The target was a bacterial dienelactone hydrolase domain-containing protein: MTGPLASLCPRAVLIPVGPLGLRATLCVPSPIHGTVIFAQGSGSSRLSPGNQHLTELLQAAGLGTLLLDLLTVPEEGMLAHHFHIDLLAERLLDATEWIRTIPETAGHPIGYFGANSGAGAALAAAAREPDLIAGVVSRGGRPDLAGSDLSDVQAPTLLIVGSYDSAVLEVNRRALGQLRCAKRLVVIPGAGHLFEEVGALDQVAGLASNWLAASFQGAASPPVHR

The starting design was an 88-residue minibinder: MEYEVELPDDDDDAPLDAEFDDIDDVFSFLALFEFRGGLQEPRVKIDPDNLNKVEFVYPDGLVIIVTQERDEDGRPRLRVRLTRRRPR

Folding the sequences together gives this model.
Amino acid sequence: MTGPLASLCPRAVLIPVGPLGLRATLCVPSPIHGTVIFAQGSGSSRLSPGNQHLTELLQAAGLGTLLLDLLTVPEEGMLAHHFHIDLLAERLLDATEWIRTIPETAGHPIGYFGANSGAGAALAAAAREPDLIAGVVSRGGRPDLAGSDLSDVQAPTLLIVGSYDSAVLEVNRRALGQLRCAKRLVVIPGAGHLFEEVGALDQVAGLASNWLAASFQGAASPPVHR
Amino acid sequence: MEYEVELPDDDDDAPLDAEFDDIDDVFSFLALFEFRGGLQEPRVKIDPDNLNKVEFVYPDGLVIIVTQERDEDGRPRLRVRLTRRRPR
Repeated sequence: MTGPLASLCPRAVLIPVGPLGLRATLCVPSPIHGTVIFAQGSGSSRLSPGNQHLTELLQAAGLGTLLLDLLTVPEEGMLAHHFHIDLLAERLLDATEWIRTIPETAGHPIGYFGANSGAGAALAAAAREPDLIAGVVSRGGRPDLAGSDLSDVQAPTLLIVGSYDSAVLEVNRRALGQLRCAKRLVVIPGAGHLFEEVGALDQVAGLASNWLAASFQGAASPPVHR
Repeated sequence: MEYEVELPDDDDDAPLDAEFDDIDDVFSFLALFEFRGGLQEPRVKIDPDNLNKVEFVYPDGLVIIVTQERDEDGRPRLRVRLTRRRPR
């Protein structure tokens, strides 16, 4: 049985960024506990069956999802944009502001889910607006691309890497050491870079939903004076 | 995925000329290169007048240059080259 709002999801939206529009897919279940913005660098990731499966599992856990292309189609064709972490982080923050203004999601916590370079953009964005972002999850990501911003991240951060993805695991261990927030690195046994093995994305979804739900509960509490 | 990576000698500018069809493979190559070479995090350098090139500038002067070209069918081809520059 699907949730009561499955017929309202997903829907295509266009997020204004100056004169540009970023392509995105929004799904907001009811009741909602918070919204997860997926930091994607290219449209192939937004529409992939793996990301659609992952978002369905998060939605079943009561999390709204925004699958977002951080680059327009012409920009995806230009190599440098894919590595321009500051640009990607700025656009992720624009999408965050958009989510804060629409009725379905306004007033609820916001978290990020990033893959590859999108994880770097997510952590850079979270570092720059620590009051806006309640949690971050990285899957097979390059959080190290956030650079010195890592030490400024306040959002609880979960790093998920497959055991067969050795080089990515090492850069995630280094990024873990630079983070000062509540943090965890989880290694999925038998999973590669894309988590295509049977059950691997289900494990990712379970870890991500638990992490983000707990992080959103912490953000909904009165501000903690630290 | 296994890439054969060989670091250049000191002051040796011998190119590594690898091709990739997918930008995700370039990210994987960079992670493997940094891991095997024990390299620290690079500075990413983008020329706003040439968006088909990106440079990864490492401490001690190693630079990885990635360029994008299109073949005769319009498909992207990504090339990776290494060089050394004196630190400034």

One side of the site was the target's Gly77 to His84 stretch, where hydrophobic Leu79 and Phe83 met the binder's strands and first helix. That helix continued past target Asn116 and Ser117 to Ala167 and the charged Arg142 and Glu170, while a binder loop reached target Arg174. Every structure and binding outcome described here was computed rather than measured.

The first design, Val66Ile, was classed as neutral for predicted affinity. On the binder's fourth strand, isoleucine lay against target Leu79 as valine had, while binder Ile23 lost its contact with that leucine. The extra carbon found no new partner, and the starting design remained the incumbent.

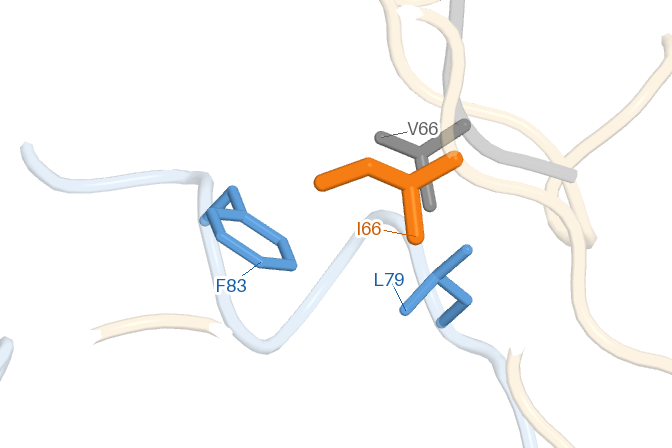
Val66Ile is shown with the old side chain in gray, the new one in orange, and target Leu79 and Phe83 in blue. In every panel, a dashed line is a polar contact in that particular model; the discussion ignores those that don't recur across predictions.

Relative to the incumbent, Asp24Ser/Ala31Ile/Ile46Lys made a far poorer predicted binder, which could not be placed reliably on the target. Previously, binder Asp24 had hydrogen-bonded to target Asn116, binder Ala31 had sat against target Arg142 and Ala167, and binder Ile46 had met target Ala80 and His84. A lost hydrogen bond, crowding on the helix or a charge in a hydrophobic contact could each have been responsible.

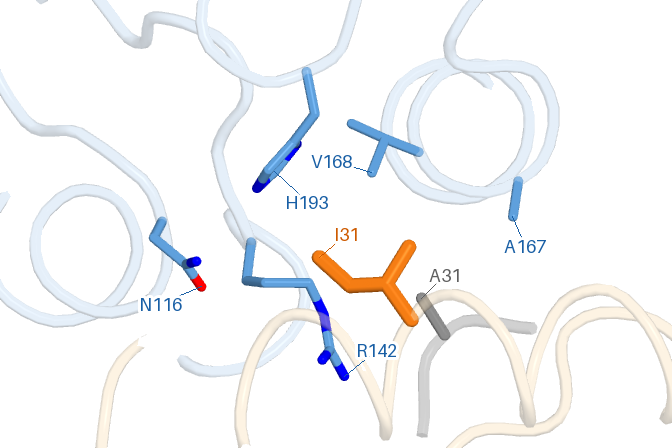
Ala31Ile is shown with target Asn116, Arg142, Ala167, Val168 and His193.

The Ala31Leu/Leu39Ile/Leu78Val design's modelled affinity sank below the incumbent's. Binder Leu31 kept alanine's partners and also reached target Val168 and Val171. Binder loop position 39 traded a backbone hydrogen bond to target Arg174 for simple packing, and fifth-strand position 78 lost its faint contact with target Leu79. Elsewhere, binder Glu41 gained a salt bridge to target Arg174, but binder Ile23, Phe27 and Leu32 each lost a contact. The larger residue at 31 may have disturbed the seating of the helix, though it was not tested alone.

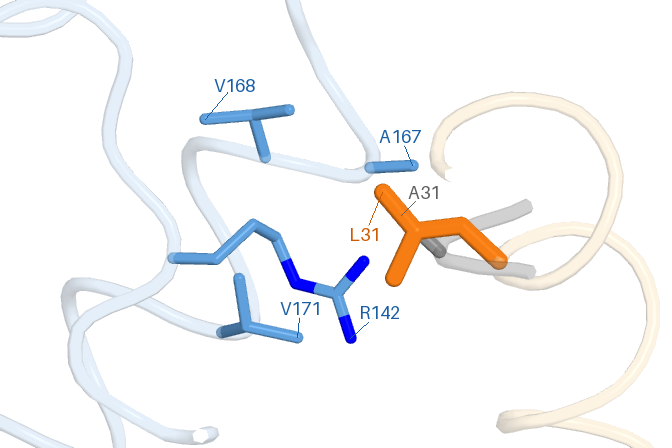
Ala31Leu is shown with target Arg142, Ala167, Val168 and Val171.

Ile46Leu, compared with the incumbent, was predicted to preserve affinity. Either isomer let this binder loop rest against target Ala80 and His84, as suited side chains of similar size and hydrophobicity. Binder Asp24 gained a hydrogen bond to target Ser42, and binder Ile23 let go of target Leu79. The incumbent stayed.

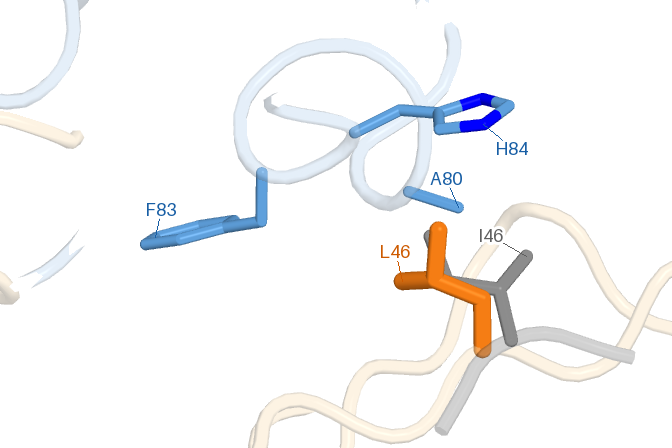
Ile46Leu is shown beside target Ala80, Phe83 and His84.

Ile23Pro/Val44Ile/Ile46Leu was computed to be favorable for binding and became the incumbent. Binder Pro23 kept target His82 and Phe83 but not Leu79. On the binder's second strand, Ile44 grazed target Leu145 as well as Phe83, while binder Leu46 retained isoleucine's partners. The contacts did not explain the gain, since binder Phe27 also lost target Asn116 and binder Leu39 lost its hydrogen bond to target Arg174. Ile46Leu had been neutral alone, which pointed to the other swaps or the combination. Proline often fits near the start of a helix and may have steadied this one.

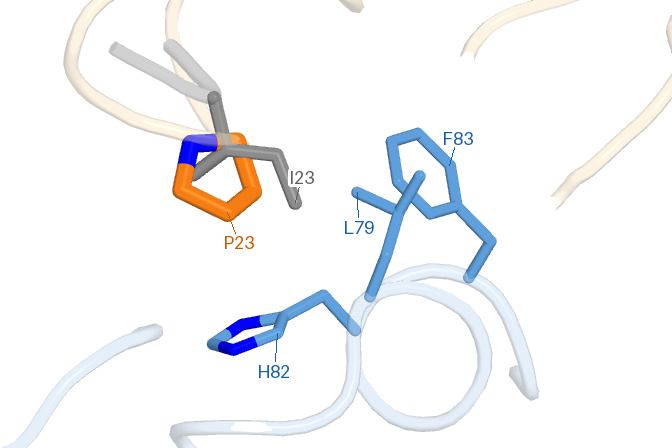
Ile23Pro is shown with target Leu79, His82 and Phe83.

Val26Ala/Leu32Val/Leu51Arg was flagged as much looser than the incumbent in the prediction. Shortening binder helix residues 26 and 32 left only glancing contacts with target Phe83 and Ala167, respectively. In a binder loop, Arg51 kept target Met78 and the backbone hydrogen bonds to target Leu79 and Ala80, but lost leucine's packing against Ala80. Thinner hydrophobic coverage plausibly outweighed a new contact between binder Gln40 and target Arg174.

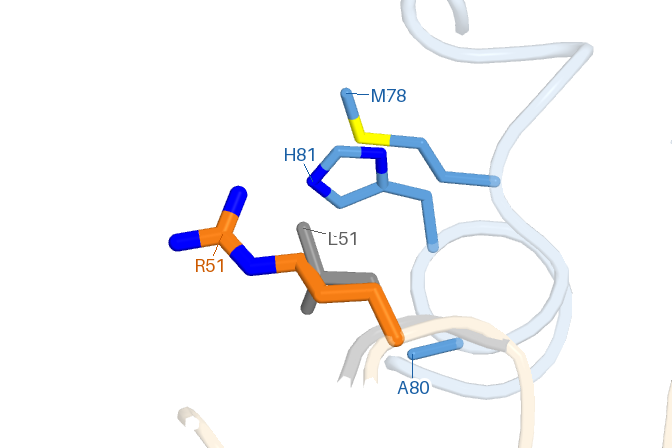
Leu51Arg is shown with target Met78, Ala80 and His81.

Phe35Gln was classed as affinity-enhancing in the prediction and was carried forward. On the binder helix, phenylalanine had lain against target Ala167 and Glu170. Glutamine kept both contacts and added hydrogen bonds to target Ser166 and Glu170. The gain belonged to this single swap, probably because an amide could satisfy polar groups that an aromatic ring only covered.

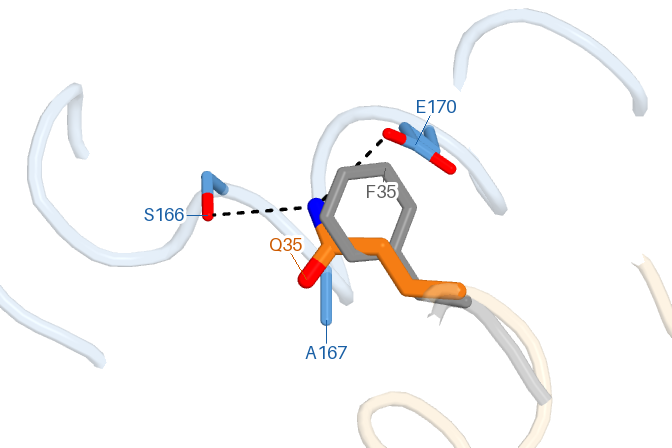
Phe35Gln is shown with target Ser166, Ala167 and Glu170.

Relative to the incumbent, Val80Leu made an equivalent predicted binder and was not kept. Neither side chain at this position on the binder's fifth strand engaged the target consistently, so the conservative swap had little apparent means of altering the interface.

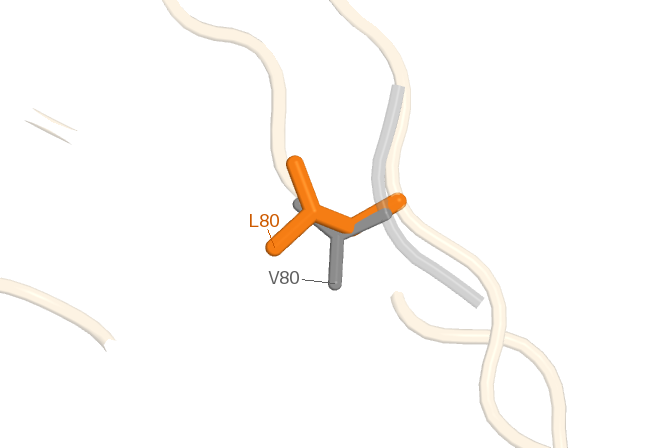
Val80Leu is shown with no target residue near enough to draw.

The Gln40Ser/Asn52Leu/Asp60Asn design's expected affinity rose above the incumbent's, and all three loop swaps were kept. Binder Ser40 still touched target Arg174 but lacked glutamine's hydrogen bond. Binder position 52 only brushed target Gly77, Met78 and Leu79 before and after, and binder position 60 had no lasting partner. Elsewhere, binder Leu51 gained target His81, and binder Gln68 added a hydrogen bond to the backbone of target Leu79. Any benefit therefore seemed indirect, and this design could not assign it to one swap.

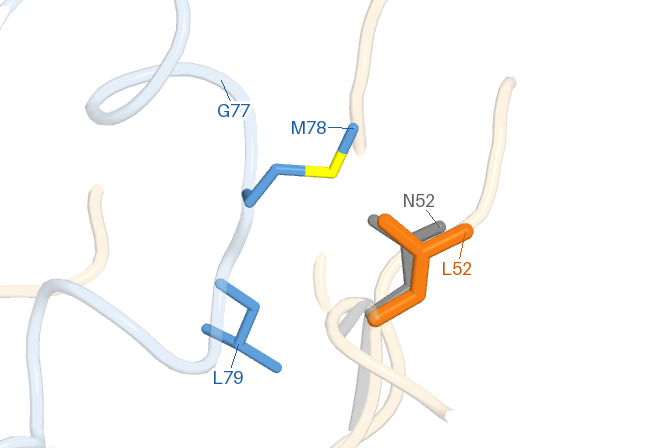
Asn52Leu is shown near target Gly77, Met78 and Leu79.

Glu6Thr/Asp22Ser/Lys53Arg was predicted to preserve the incumbent's affinity and was left behind. All three binder positions were peripheral: 6 stayed out of the interface, 22 began to graze target Gly43, and 53 skimmed target Leu79 and Ala80 with either basic side chain. Binder Val54 gained target Ala80, while binder Gln35 lost its hydrogen bond to target Ser166 and binder Leu51 lost target His81.

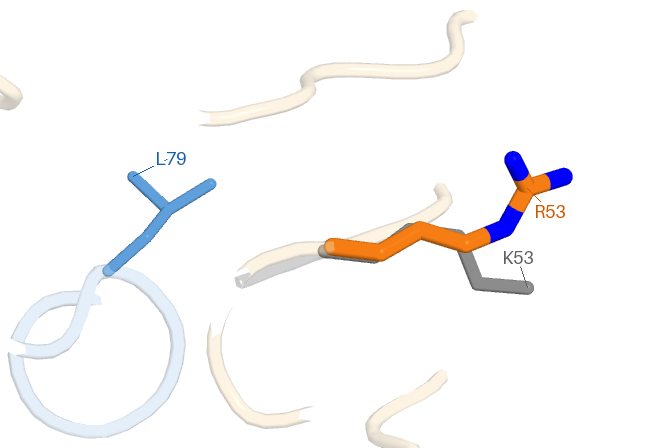
Lys53Arg is shown near target Leu79.

Leu52Asn, a reversion, was modelled as neutral for binding, so the incumbent retained Leu52. Asparagine made the same faint contacts with target Gly77, Met78 and Leu79. The contacts that binder Leu51 and Gln68 had gained with Gln40Ser/Asn52Leu/Asp60Asn disappeared at no clear cost. This suggested that the earlier gain owed more to Gln40Ser, Asp60Asn or both than to the leucine or those contacts.

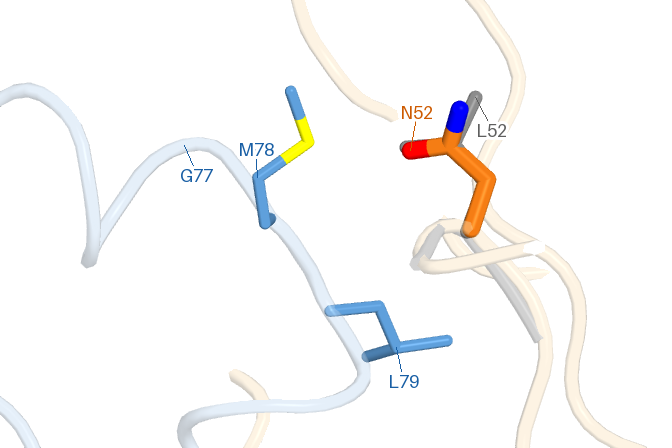
Leu52Asn is shown near target Gly77, Met78 and Leu79.

Pro23Trp/Ala31Lys/Val54Met was flagged as far looser in predicted binding, with no trustworthy bound arrangement. In the incumbent, binder Pro23 had met target Leu79, His82 and Phe83, binder Ala31 had met target Ala167 and Val168, and binder Val54, on the third strand, had met target Leu79 and Phe83. Each swap enlarged a side chain already touching the target, and lysine also brought charge toward a nonpolar patch near target Arg142. Crowding or repulsion was a reasonable inference.

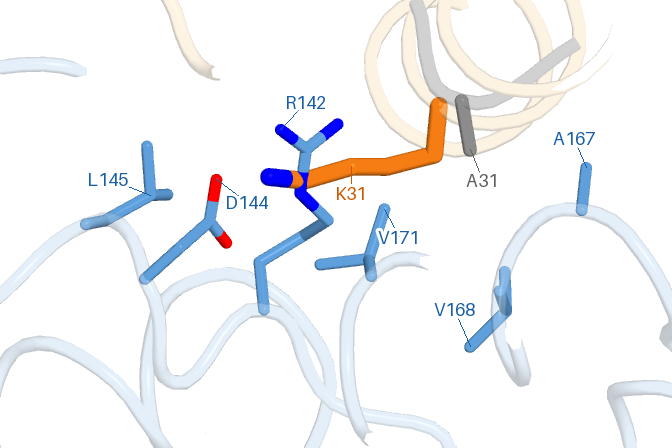
Ala31Lys is overlaid on the earlier design's pose, with target Arg142, Asp144, Leu145, Ala167, Val168 and Val171.

Val54Tyr/Thr67Phe/Leu78Ile was classed as strongly affinity-reducing in the prediction. Binder Tyr54 reached target Ala80 and hydrogen-bonded to the backbone of target Phe83, but gave up target Leu79. The other two strand swaps left their own contacts with that leucine unchanged. Binder Val66 gained target Phe83, whereas binder Pro23, Leu51 and Gln68 each lost an interaction. The tyrosine ring may have been too large for this junction, although its effect was not isolated.

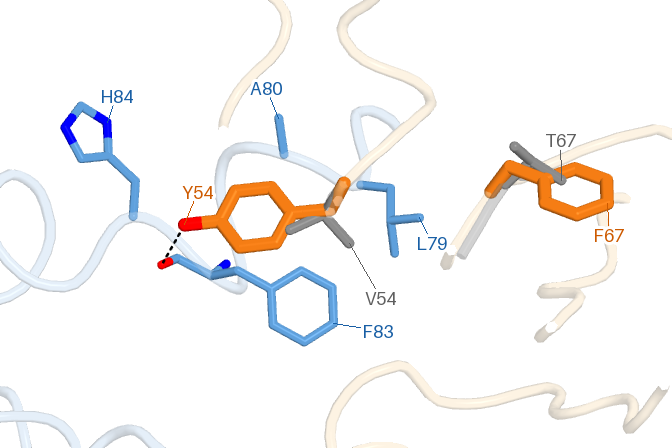
Val54Tyr and Thr67Phe are shown with target Leu79, Ala80, Phe83 and His84.

Relative to the incumbent, Ser28Val/Leu32Gln/Phe56Val made a better predicted binder and took its place. On the binder helix, Val28 replaced serine's hydrogen bond to target His193 with nonpolar contact, and Gln32 stayed against target Ala167. On the binder's third strand, Val56 no longer reached target Phe83, which binder Pro23 also lost. Meanwhile, binder Asp24 gained target Gly41 and binder Val54 gained target Ala80. Valine may have suited the histidine ring, or removing the phenylalanine may have let the binder settle differently.

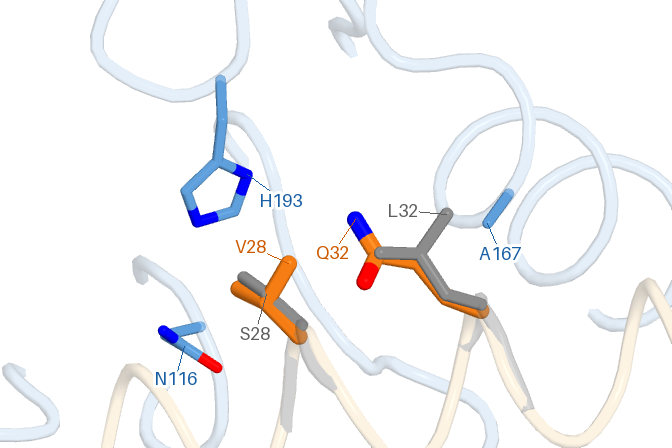
Ser28Val and Leu32Gln are shown with target Asn116, Ala167 and His193.

The Val26Met/Phe27Asn/Gln32Tyr design's computed affinity fell below the incumbent's. Binder Phe27 had spanned target Phe83, Ser117, Arg142 and Leu145. Asparagine kept Phe83 and Arg142, including the backbone hydrogen bond to the latter, and bonded to Ser117, but it lost Leu145, which binder Ile44 picked up. Binder Met26 still met target Phe83, while binder Tyr32 hardly reached target Ala167. A small amide was probably a poor substitute for the ring, though the other swaps could have contributed.

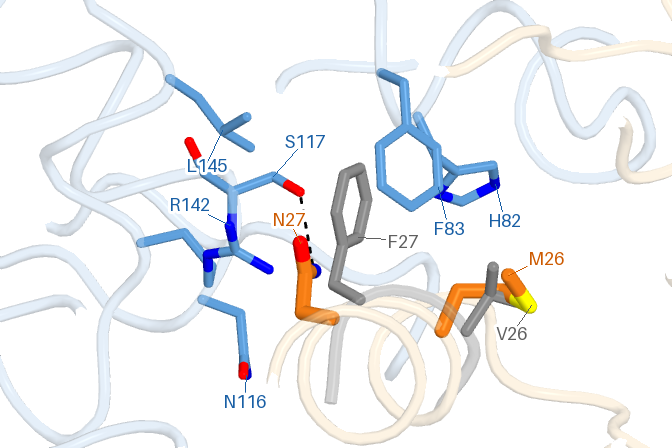
Phe27Asn and Val26Met are shown with target His82, Phe83, Asn116, Ser117, Arg142 and Leu145.

Val66Arg, compared with the incumbent, was predicted to reduce affinity sharply, and no dependable complex emerged. The binder's valine had rested against target Leu79. Since isoleucine had been tolerated here, the likely problem was forcing a long, charged side chain into a compact hydrophobic contact.

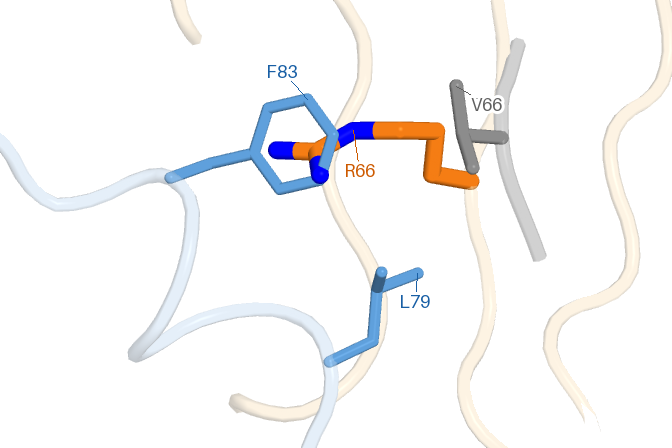
Val66Arg is overlaid on the earlier design's pose, with target Leu79 and Phe83.

Arg79Val was computed to be neutral for binding and was not adopted. This position on the binder's fifth strand had no persistent target partner in either form, so its charge appeared unimportant to the interface.

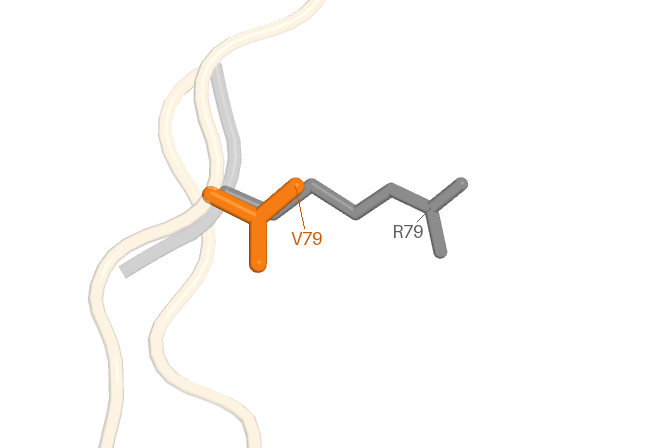
Arg79Val is shown with no target residue near enough to draw.

The best design overall carried Ile23Pro/Ser28Val/Leu32Gln/Phe35Gln/Gln40Ser/Val44Ile/Ile46Leu/Asn52Leu/Phe56Val/Asp60Asn. It had a confidently modelled interface and was predicted to bind far better than the start. Its sequence was: MEYEVELPDDDDDAPLDAEFDDPDDVFVFLAQFEQRGGLSEPRIKLDPDNLLKVEVVYPNGLVIIVTQERDEDGRPRLRVRLTRRRPR

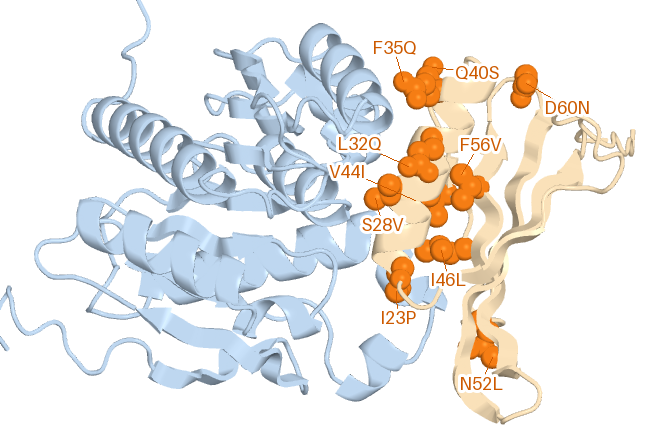
The whole final complex is shown with the target in pale blue, the binder in pale orange, and side chains that differ from the start as orange spheres.

Taken together, the predictions favored compact hydrophobic side chains around target Leu79, Ala80 and Phe83, supplied by binder Val26, Leu46, Leu51, Val54, Val66 and Leu78. Hydrogen bonds from binder Gln68 and the Leu51 backbone held the target's backbone alongside. On the binder helix, they favored aromatic Phe27 between target Phe83 and Leu145, small Ala31 against target Ala167, and an amide at 35 facing target Ser166 and Glu170, the only gain traced to a single swap. Binder Pro23 and Val28, against target His82 and His193, were favored as parts of combinations, and the salt bridge from binder Glu34 to target Arg142 was retained but never tested. The clearest thing to avoid was arginine at binder position 66. With less certainty, because the swaps came in groups, the predictions also disfavored enlarging binder positions 31 or 54, placing charge at 46 or 51, and giving up the ring at 27.